The target is a lipocalin/fatty-acid binding family protein from an unclassified Streptomyces.

Target sequence: MAEDIPHLIGKFELTSPEHYDAYLGAVGMGLAQRSLAVSAAPVDEFTATATGYRLRVRTALRTIIQEFELGVGFGWKNEAELDAKTTFTGSGDQGLVEVDLLDGGGAITVLWTPAPQGMTKVFSFGGATFTCAYKRIG

Starting minibinder sequence: MSRKEELKMMIREVKARIAKSEVRLDAMQKSGAPKKDINELKAEILADYDEKNALEEELAALN

The predicted pose of the binder on its target:
């Protein structure tokens, strides 16, 4: 059976810019770009495709679009401009785990968890975690 | 020159302008410039990002 993430399908807007700013700093984004990135709330959108999913992340700085299948790795440049090889897998019956293997070494883990009116993303990098809350806007 | 090549050139120019402004912003933030001056430069850079994003959207629409 195909994995199902119905509560993560839709549009989500960041409501914790302070925690996202801290995450971006931890992965090496400079002060100027971080302050710009959090000036307008990022919006993450999942949609289903014929073979998997599309993730659209819009920030003040850029729009990033990824199409993928669960369990199938892909390369991309993330919202912090880091080159990564990334895999999404199911977590429980409603969430996702994202693992980003960075070209420069190390890994970012992101736990995507649905919530009643939105979702959370918990970023883990270098032994630290950053919990970012999002509200559903569509 | 095609519209596609024209858009690519315009995107490169806006990106270069943003990069220079970000160096200025970083220097102002590190030196403790007045918050008002920092916010004014941020607004200028964000407007440049809006321009870049609109150009990228137009380019993507040309397939």
């Amino acid at each position: 059976m195909a994995e199902d993430i119905p509560h993560l399908i839709g549009k989500f807007e960041l409501t914790s810019p302070e925690h996202y700013d801290a995450y971006l700093g931890a992965v090496g984004m400079g002060l100027a770009q971080r302050s710009l990135a959090v000036s307008a709330a990022p919006v993450d959108e999942f949609t289903a495709t014929a073979t998997g999913y599309r993730l659209r992340v819009r920030t003040a700085l850029r729009t990033i679009i990824q199409e993928f299948e669960l369990g199938v790795g892909f390369g991309w440049k993330n919202e912090a401009e880091l080159d990564a090889k990334t895999t999404f897998t199911g977590s429980g019956d409603q969430g996702l785990v994202e693992v980003d293997l960075l070209d420069g070494g190390g890994a970012i883990t992101v736990l995507w968890t649905p919530a009643p009116q939105g979702m959370t993303k918990v970023f883990s990098f270098g032994g630290a975690t950053f919990t970012c809350a999002y509200k559903r806007i569509g | 020159m095609s519209r596609k090549e024209e858009l690519k050139m315009m995107i490169r120019e806006v990106k270069a302008r943003i990069a220079k402004s970000e160096v200025r912003l970083d220097a102002m933030q590190k030196s403790g410039a007045p918050k008002k001056d920092i916010n004014e430069l941020k607004a200028e850079i964000l407007a440049d990002y809006d321009e870049k994003n609109a150009l990228e959207e137009e380019l993507a629409a040309l397939n």

All structures and changes in binding described here are computational predictions, and none has been checked by measurement.

Is the binder mutant carrying K42I and Y49M worth pursuing? No, it is predicted to bind far worse than the starting sequence, which remains the working design. Both positions lie in the binder's second helix, where K42 rests against target S35 and L36, and Y49 against target L61. The mutant cannot be placed reliably on the target. Isoleucine may lack the reach of lysine, or methionine the broad face of tyrosine, but the pair does not separate these effects.

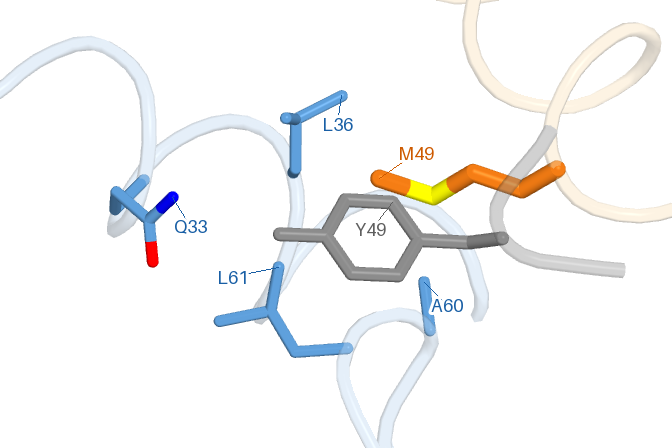
Y49M near target Q33, L36, A60 and L61, with the old side chain in gray, the new one in orange and target residues in blue. Only one of the repeated predictions is pictured each time, with dashes for its possible hydrogen bonds; the description keeps to bonds found in a majority of the models.

What happens to affinity when K52L and N53K are introduced into the binder? Predicted affinity falls sharply. In the working design, these second-helix residues form hydrogen bonds to the target backbone, K52 at L61 and N53 at A60. A leucine side chain cannot make such a bond, and lysine at 53 brings a longer, positively charged group near target R58 and R62. Either could explain why the mutant has no well-defined binding position.

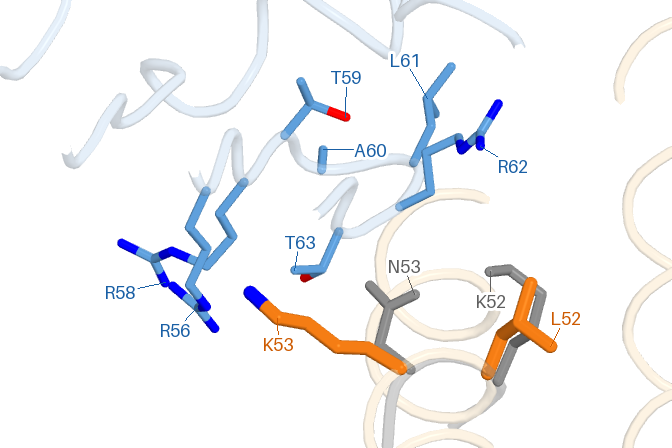
K52L and N53K overlaid on the earlier design's pose, near target R58, A60, L61 and R62.

Do Q29Y and Y49E compromise binding relative to the working design? Yes, modelled binding suffers badly, and no dependable complex emerges. Q29, in the binder's first helix, touches target L31 and hydrogen-bonds to target S35 and the backbone of A32. Tyrosine may be too bulky for that space, while glutamate at 49 would offer a charge to the nonpolar target L61 in place of an aromatic ring.

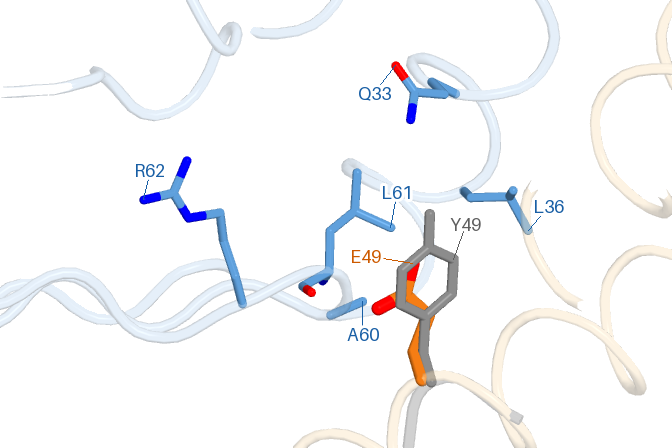
Y49E superimposed on the earlier design's pose, beside target Q33, L36 and L61.

What binding outcome is expected from D26E with E57Q? Binding is likely improved, and both substitutions enter the working design. Binder D26, in the first helix, only grazes target L31 and A32, and E26 grazes just A32. Position 57, in the second helix, has no lasting contact before or after. Elsewhere, binder L46 gains contact with target A60, N53 takes over from K52 in bonding to the backbone of target L61, and E22 stops packing against target Q33. The effect may be indirect, since the substituted residues' own contacts do not explain it.

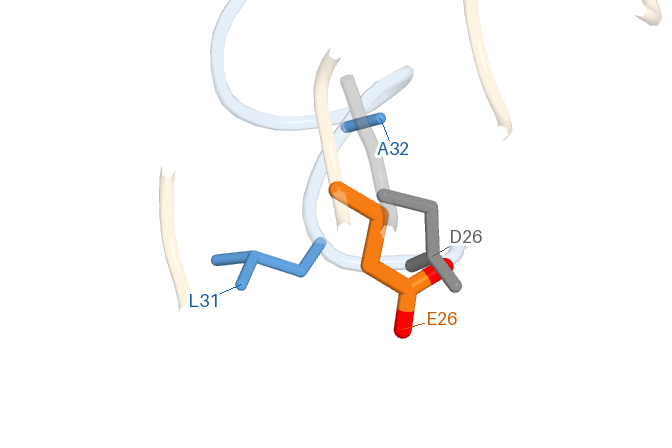
D26E beside target L31 and A32.

Are E22L and L25I tolerated without loss of affinity? No, a large loss is predicted. In the binder's first helix, E22 lies against target L36, and L25 against A32 and L36. In the mutant, L22 meets target A32 and Q33 instead, while I25 merely brushes A32. Binder Q29 also loses its hold on target L31 and S35, and K42 its contact with S35. Neither new residue reaches target L36, which suggests that a hydrophobic side chain needs a suitable shape to be useful here.

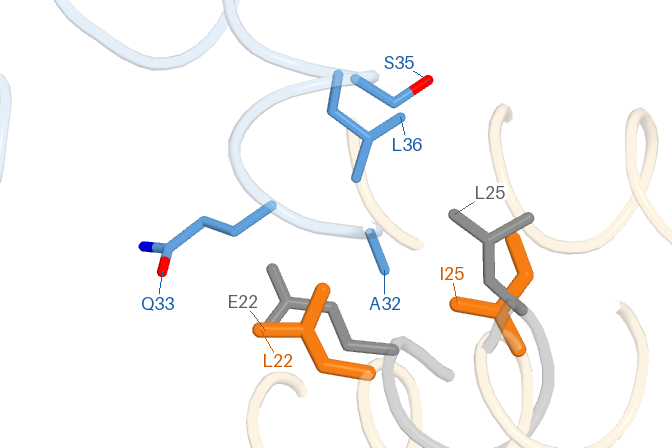
E22L and L25I facing target A32, Q33, S35 and L36.

What verdict do N53D and L55K earn for binding the target? A favourable one: computed binding goes up, and both are carried forward. Binder N53, in the second helix, bonds to the backbone of target L61 and leans on R62. D53 keeps the R62 contact, forms a salt bridge with target R58, and nestles against T63, hydrogen-bonding to its side chain and backbone. Binder D50 also gains a salt bridge to R58, although L46 loses contact with target A60. Position 55 stays off the interface, so matching negative charge to the target's arginines is the likelier cause, though N53D is not tested alone.

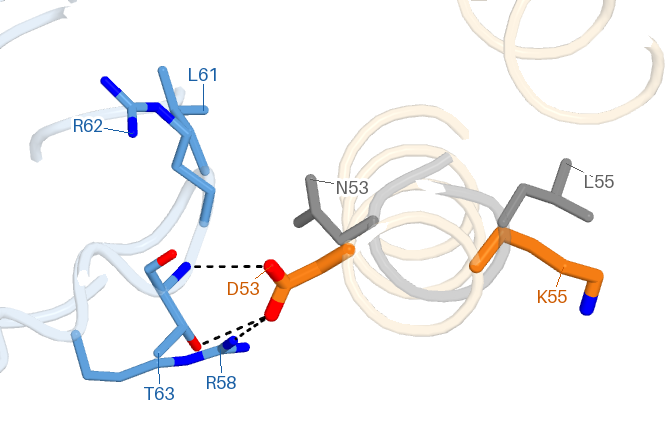
N53D and L55K, with target R58, L61, R62 and T63.

Is the mutant combining E22D and Q29N worth pursuing? No, it is expected to bind far more weakly, and its placement on the target is uncertain. In the working design, E22 contacts target L36, while Q29 touches target L31 and hydrogen-bonds to S35. Each substitution keeps the functional group but removes a methylene. Even conservative changes can leave a side chain short of its partner, and that may be what happens along the first helix.

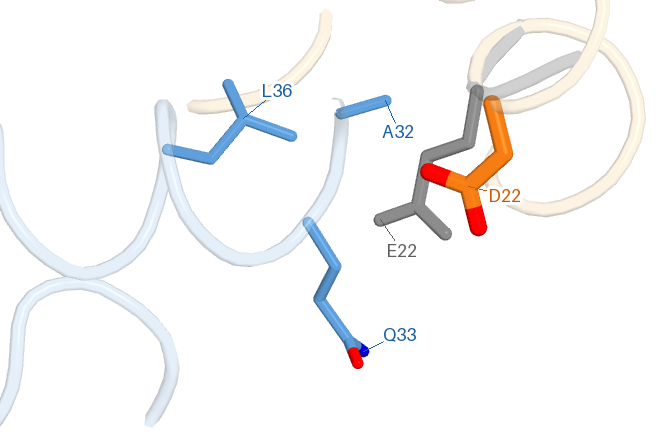
E22D laid over the earlier design's pose, near target A32, Q33 and L36.

How does affinity respond when E22N and L46I are introduced? It drops steeply in the prediction, leaving no trustworthy complex to inspect. Binder E22 and L46 approach target L36 from the first and second helices respectively. Asparagine is shorter than glutamate, and isoleucine branches closer to the backbone than leucine, so either could loosen the fit around that target leucine.

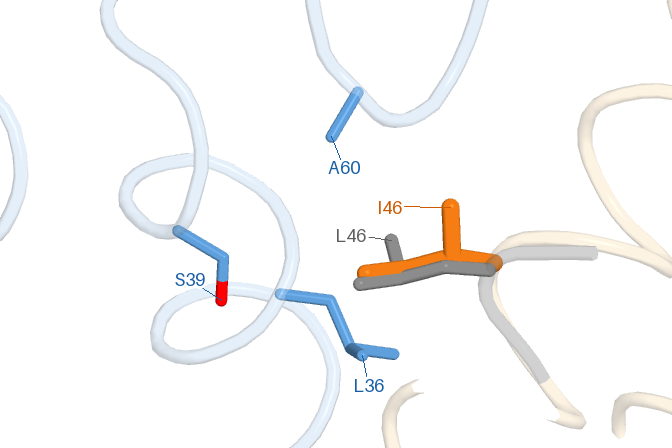
L46I beside target L36, S39 and A60.

Does pairing E26L with K42R compromise binding? Yes, predicted binding is far below that of the working design. Binder E26 only skims target A32, whereas K42 lies along target S35 and L36. Arginine preserves the positive charge, but its wide, flat end may not fit there. Leucine at 26 could also be unfavourable at the rim of the interface. With no settled arrangement for the mutant, the cause stays open.

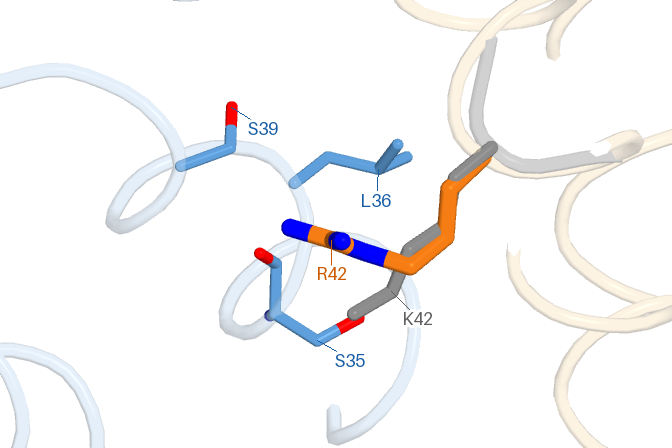
K42R overlaid on the earlier design's pose, next to target S35, L36 and S39.

What is the expected outcome of E26Y with Y49A? Binding is likely to be severely impaired, and the mutant finds no convincing position on the target. In the working design, Y49 covers target L61 and hydrogen-bonds to target Q33. Alanine has neither the ring nor the hydroxyl for these jobs. That looks more costly than altering the faint contact between binder E26 and target A32, although both could contribute.

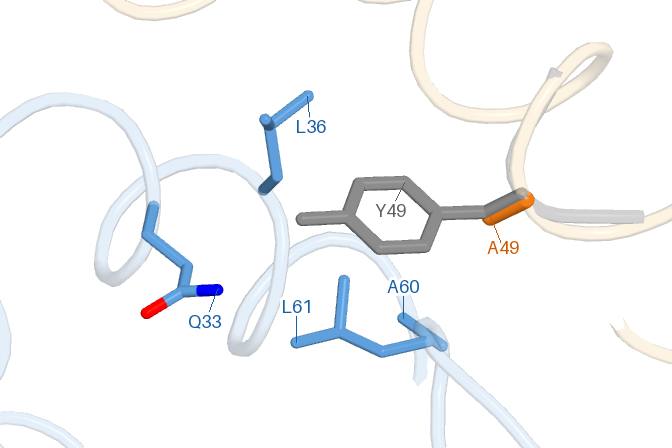
Y49A placed on the earlier design's pose, with target Q33, L36, A60 and L61.

Can the binder take I45Q and D50N without losing affinity? No, computed affinity is much lower, and the bound geometry is unresolved. On the binder's second helix, I45 presses against target L36 and D50 pairs with target R58. Asparagine resembles aspartate in size but has no charge with which to form a salt bridge. Glutamine at 45, longer and more flexible than isoleucine, may also sit less snugly against L36.

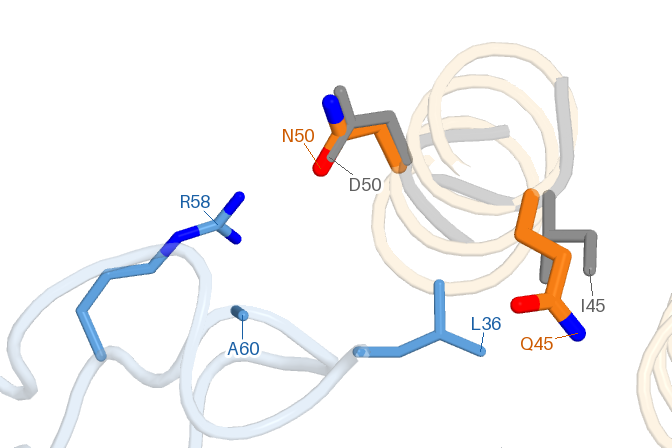
I45Q and D50N superimposed on the earlier design's pose, near target L36, R58 and A60.

How should L25N with L46V be judged for binding? Very unfavourably: modelled binding goes far down. Binder L25 contacts target A32 and L36, and L46 meets L36 from the other helix. Asparagine puts a polar amide into a nonpolar contact, while valine shortens the reach of position 46. The mutant yields no reliable complex, but poorer burial of target L36 is a reasonable inference.

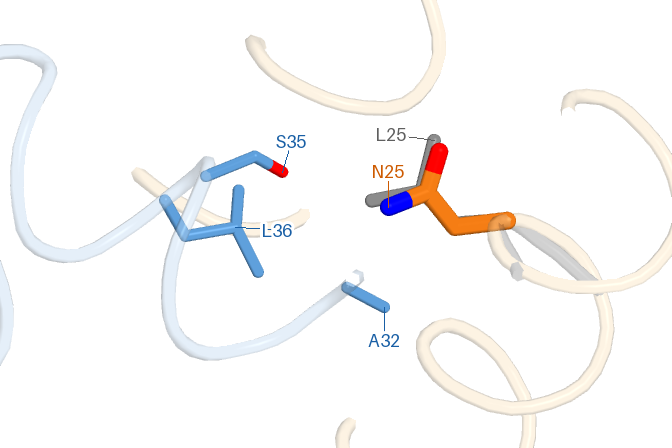
L25N laid over the earlier design's pose, beside target A32, S35 and L36.

Is a mutant with K42Y and D53Y worth taking further? No, it is predicted to bind much worse, with no clear way of sitting on the target. Tyrosine at 53 cannot reproduce the aspartate's salt bridge to target R58 and is probably too large to preserve the hydrogen bonds to T63. At binder position 42, a rigid ring replaces the flexible lysine lying against target S35 and L36, which may add crowding.

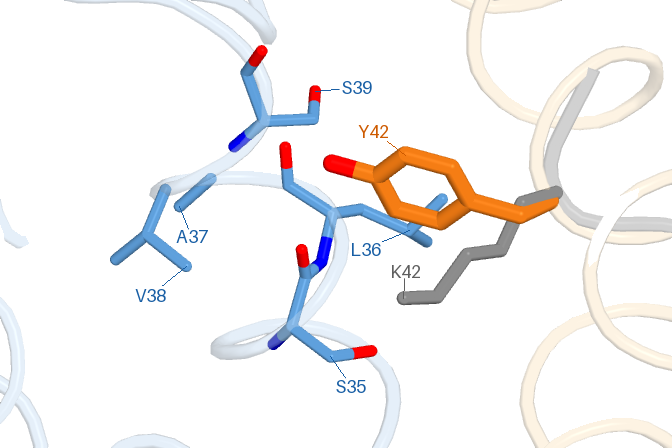
K42Y overlaid on the earlier design's pose, along target S35 through S39.

What happens to affinity with L25K and K30R? Predicted affinity falls a long way, and the mutant's contacts cannot be assigned with confidence. Both positions are in the binder's first helix, but K30 hardly reaches target L31, whereas L25 sits against target A32 and L36. Placing a charged lysine on that nonpolar patch seems the more damaging change, though an effect of K30R cannot be excluded.

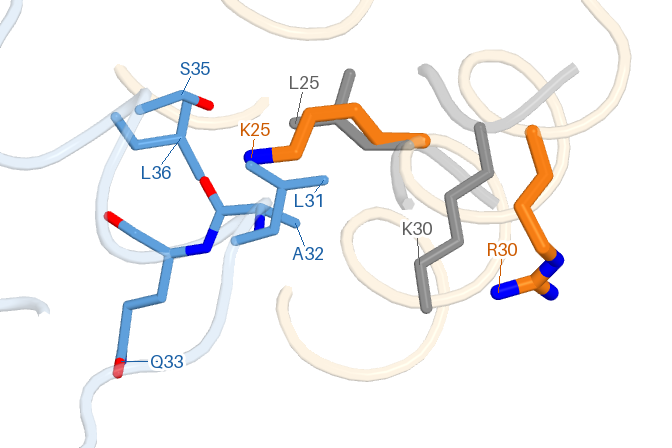
L25K and K30R placed on the earlier design's pose, near target L31, A32 and L36.

Do Q29L and I45T compromise binding relative to the working design? No, they bring a predicted improvement, and both are kept. Binder L29 retains the glutamine's contact with target L31 but gives up its hydrogen bond to S35, which now bonds to binder K42. T45 rests on target L36 as I45 does, and binder L46 regains target A60. Leucine plausibly makes a better nonpolar partner for L31, while threonine preserves the branching near the backbone found in isoleucine. The gain belongs to the pair, since neither substitution is tried alone.

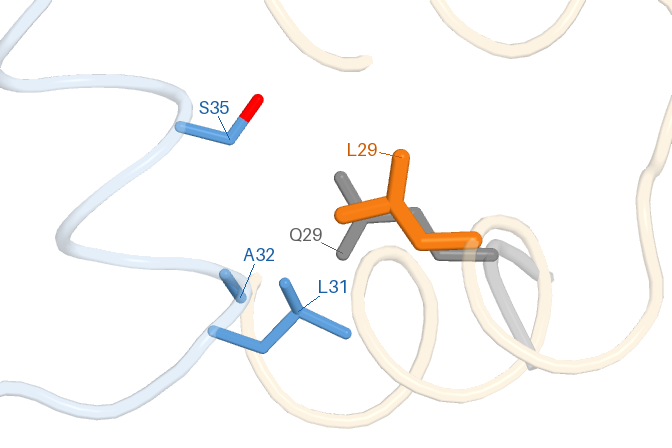
Q29L facing target L31, A32 and S35.

What outcome should be expected from L25D with D50E? Binding is likely to be greatly impaired. The binder adopts a different position on the target, in which D25 touches target L31 instead of the A32 and L36 patch covered by L25. E50 makes no persistent contact, so the salt bridge from this position to target R58 is gone. A charge at 25 may drive the rearrangement, which makes it hard to tell whether glutamate at 50 would be harmful alone.

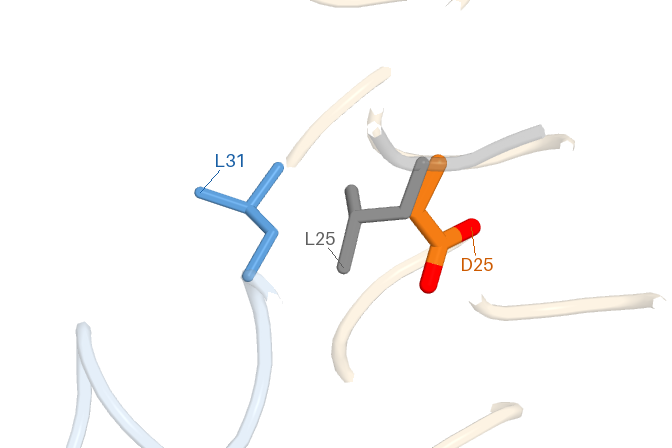
L25D near target L31, with the old binder laid onto the new pose.

Are E22W and L46F tolerated without loss of affinity? No, predicted affinity is lower, and the working design is unchanged. W22 keeps the glutamate's contact with target A32 but trades L36 for Q33. F46 keeps the leucine's contacts with target L36 and A60 and adds S39, while binder K42 gains packing against target S35. However, binder Y49 loses its hydrogen bond to target Q33, and D53 loses its packing and side-chain hydrogen bond with target T63. The larger rings appear to add local contact at the expense of polar interactions elsewhere.

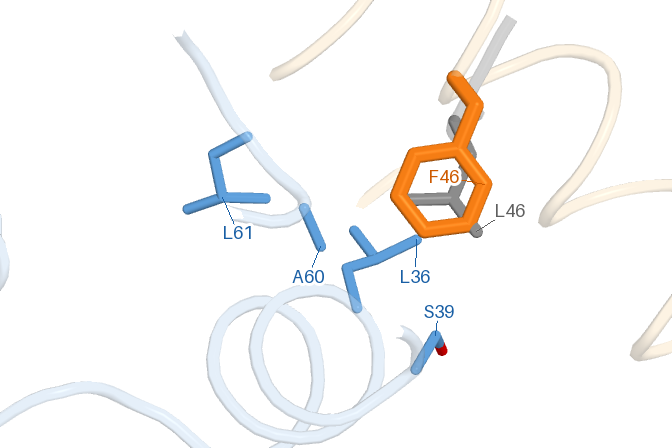
L46F among target L36, S39, A60 and L61.

The best design overall carries D26E, Q29L, I45T, N53D, L55K and E57Q. It is predicted to bind far better than the starting sequence, through a confidently modelled interface.

Final sequence: MSRKEELKMMIREVKARIAKSEVRLEAMLKSGAPKKDINELKAETLADYDEKDAKEQELAALN

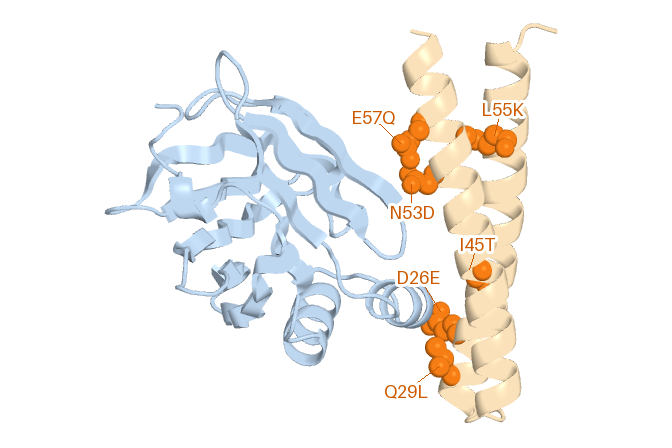
The whole final complex, with the target in pale blue, the binder in pale orange and side chains that differ from the start as orange spheres.

The predictions favour a binder that fits closely around the target's helical patch of L31, A32 and L36. Binder E22, L25, K42, T45 and L46 all converge on L36, while L29 and K30 meet L31. The preferred side chains are leucines at 25, 29 and 46, a compact branched residue at 45, and long, flexible ones at 22 and 42, where the lysine also bonds to target S35. Tyrosine suits position 49, with a ring for target L61 and a hydroxyl for Q33. Further along the second helix, the predictions favour aspartates at 50 and 53 to pair with target R58, with D53 also hydrogen-bonding to T63.

They argue against polar or charged residues at 25, losing the ring at 49, removing the negative charge at 50 or 53, and adding aromatic bulk at 22, 29, 42 or 46. Even similar side chains deserve caution at 22, 25, 42 and 46. Because every mutant carries two substitutions, these preferences are inferred from pairs and are not established for any single position.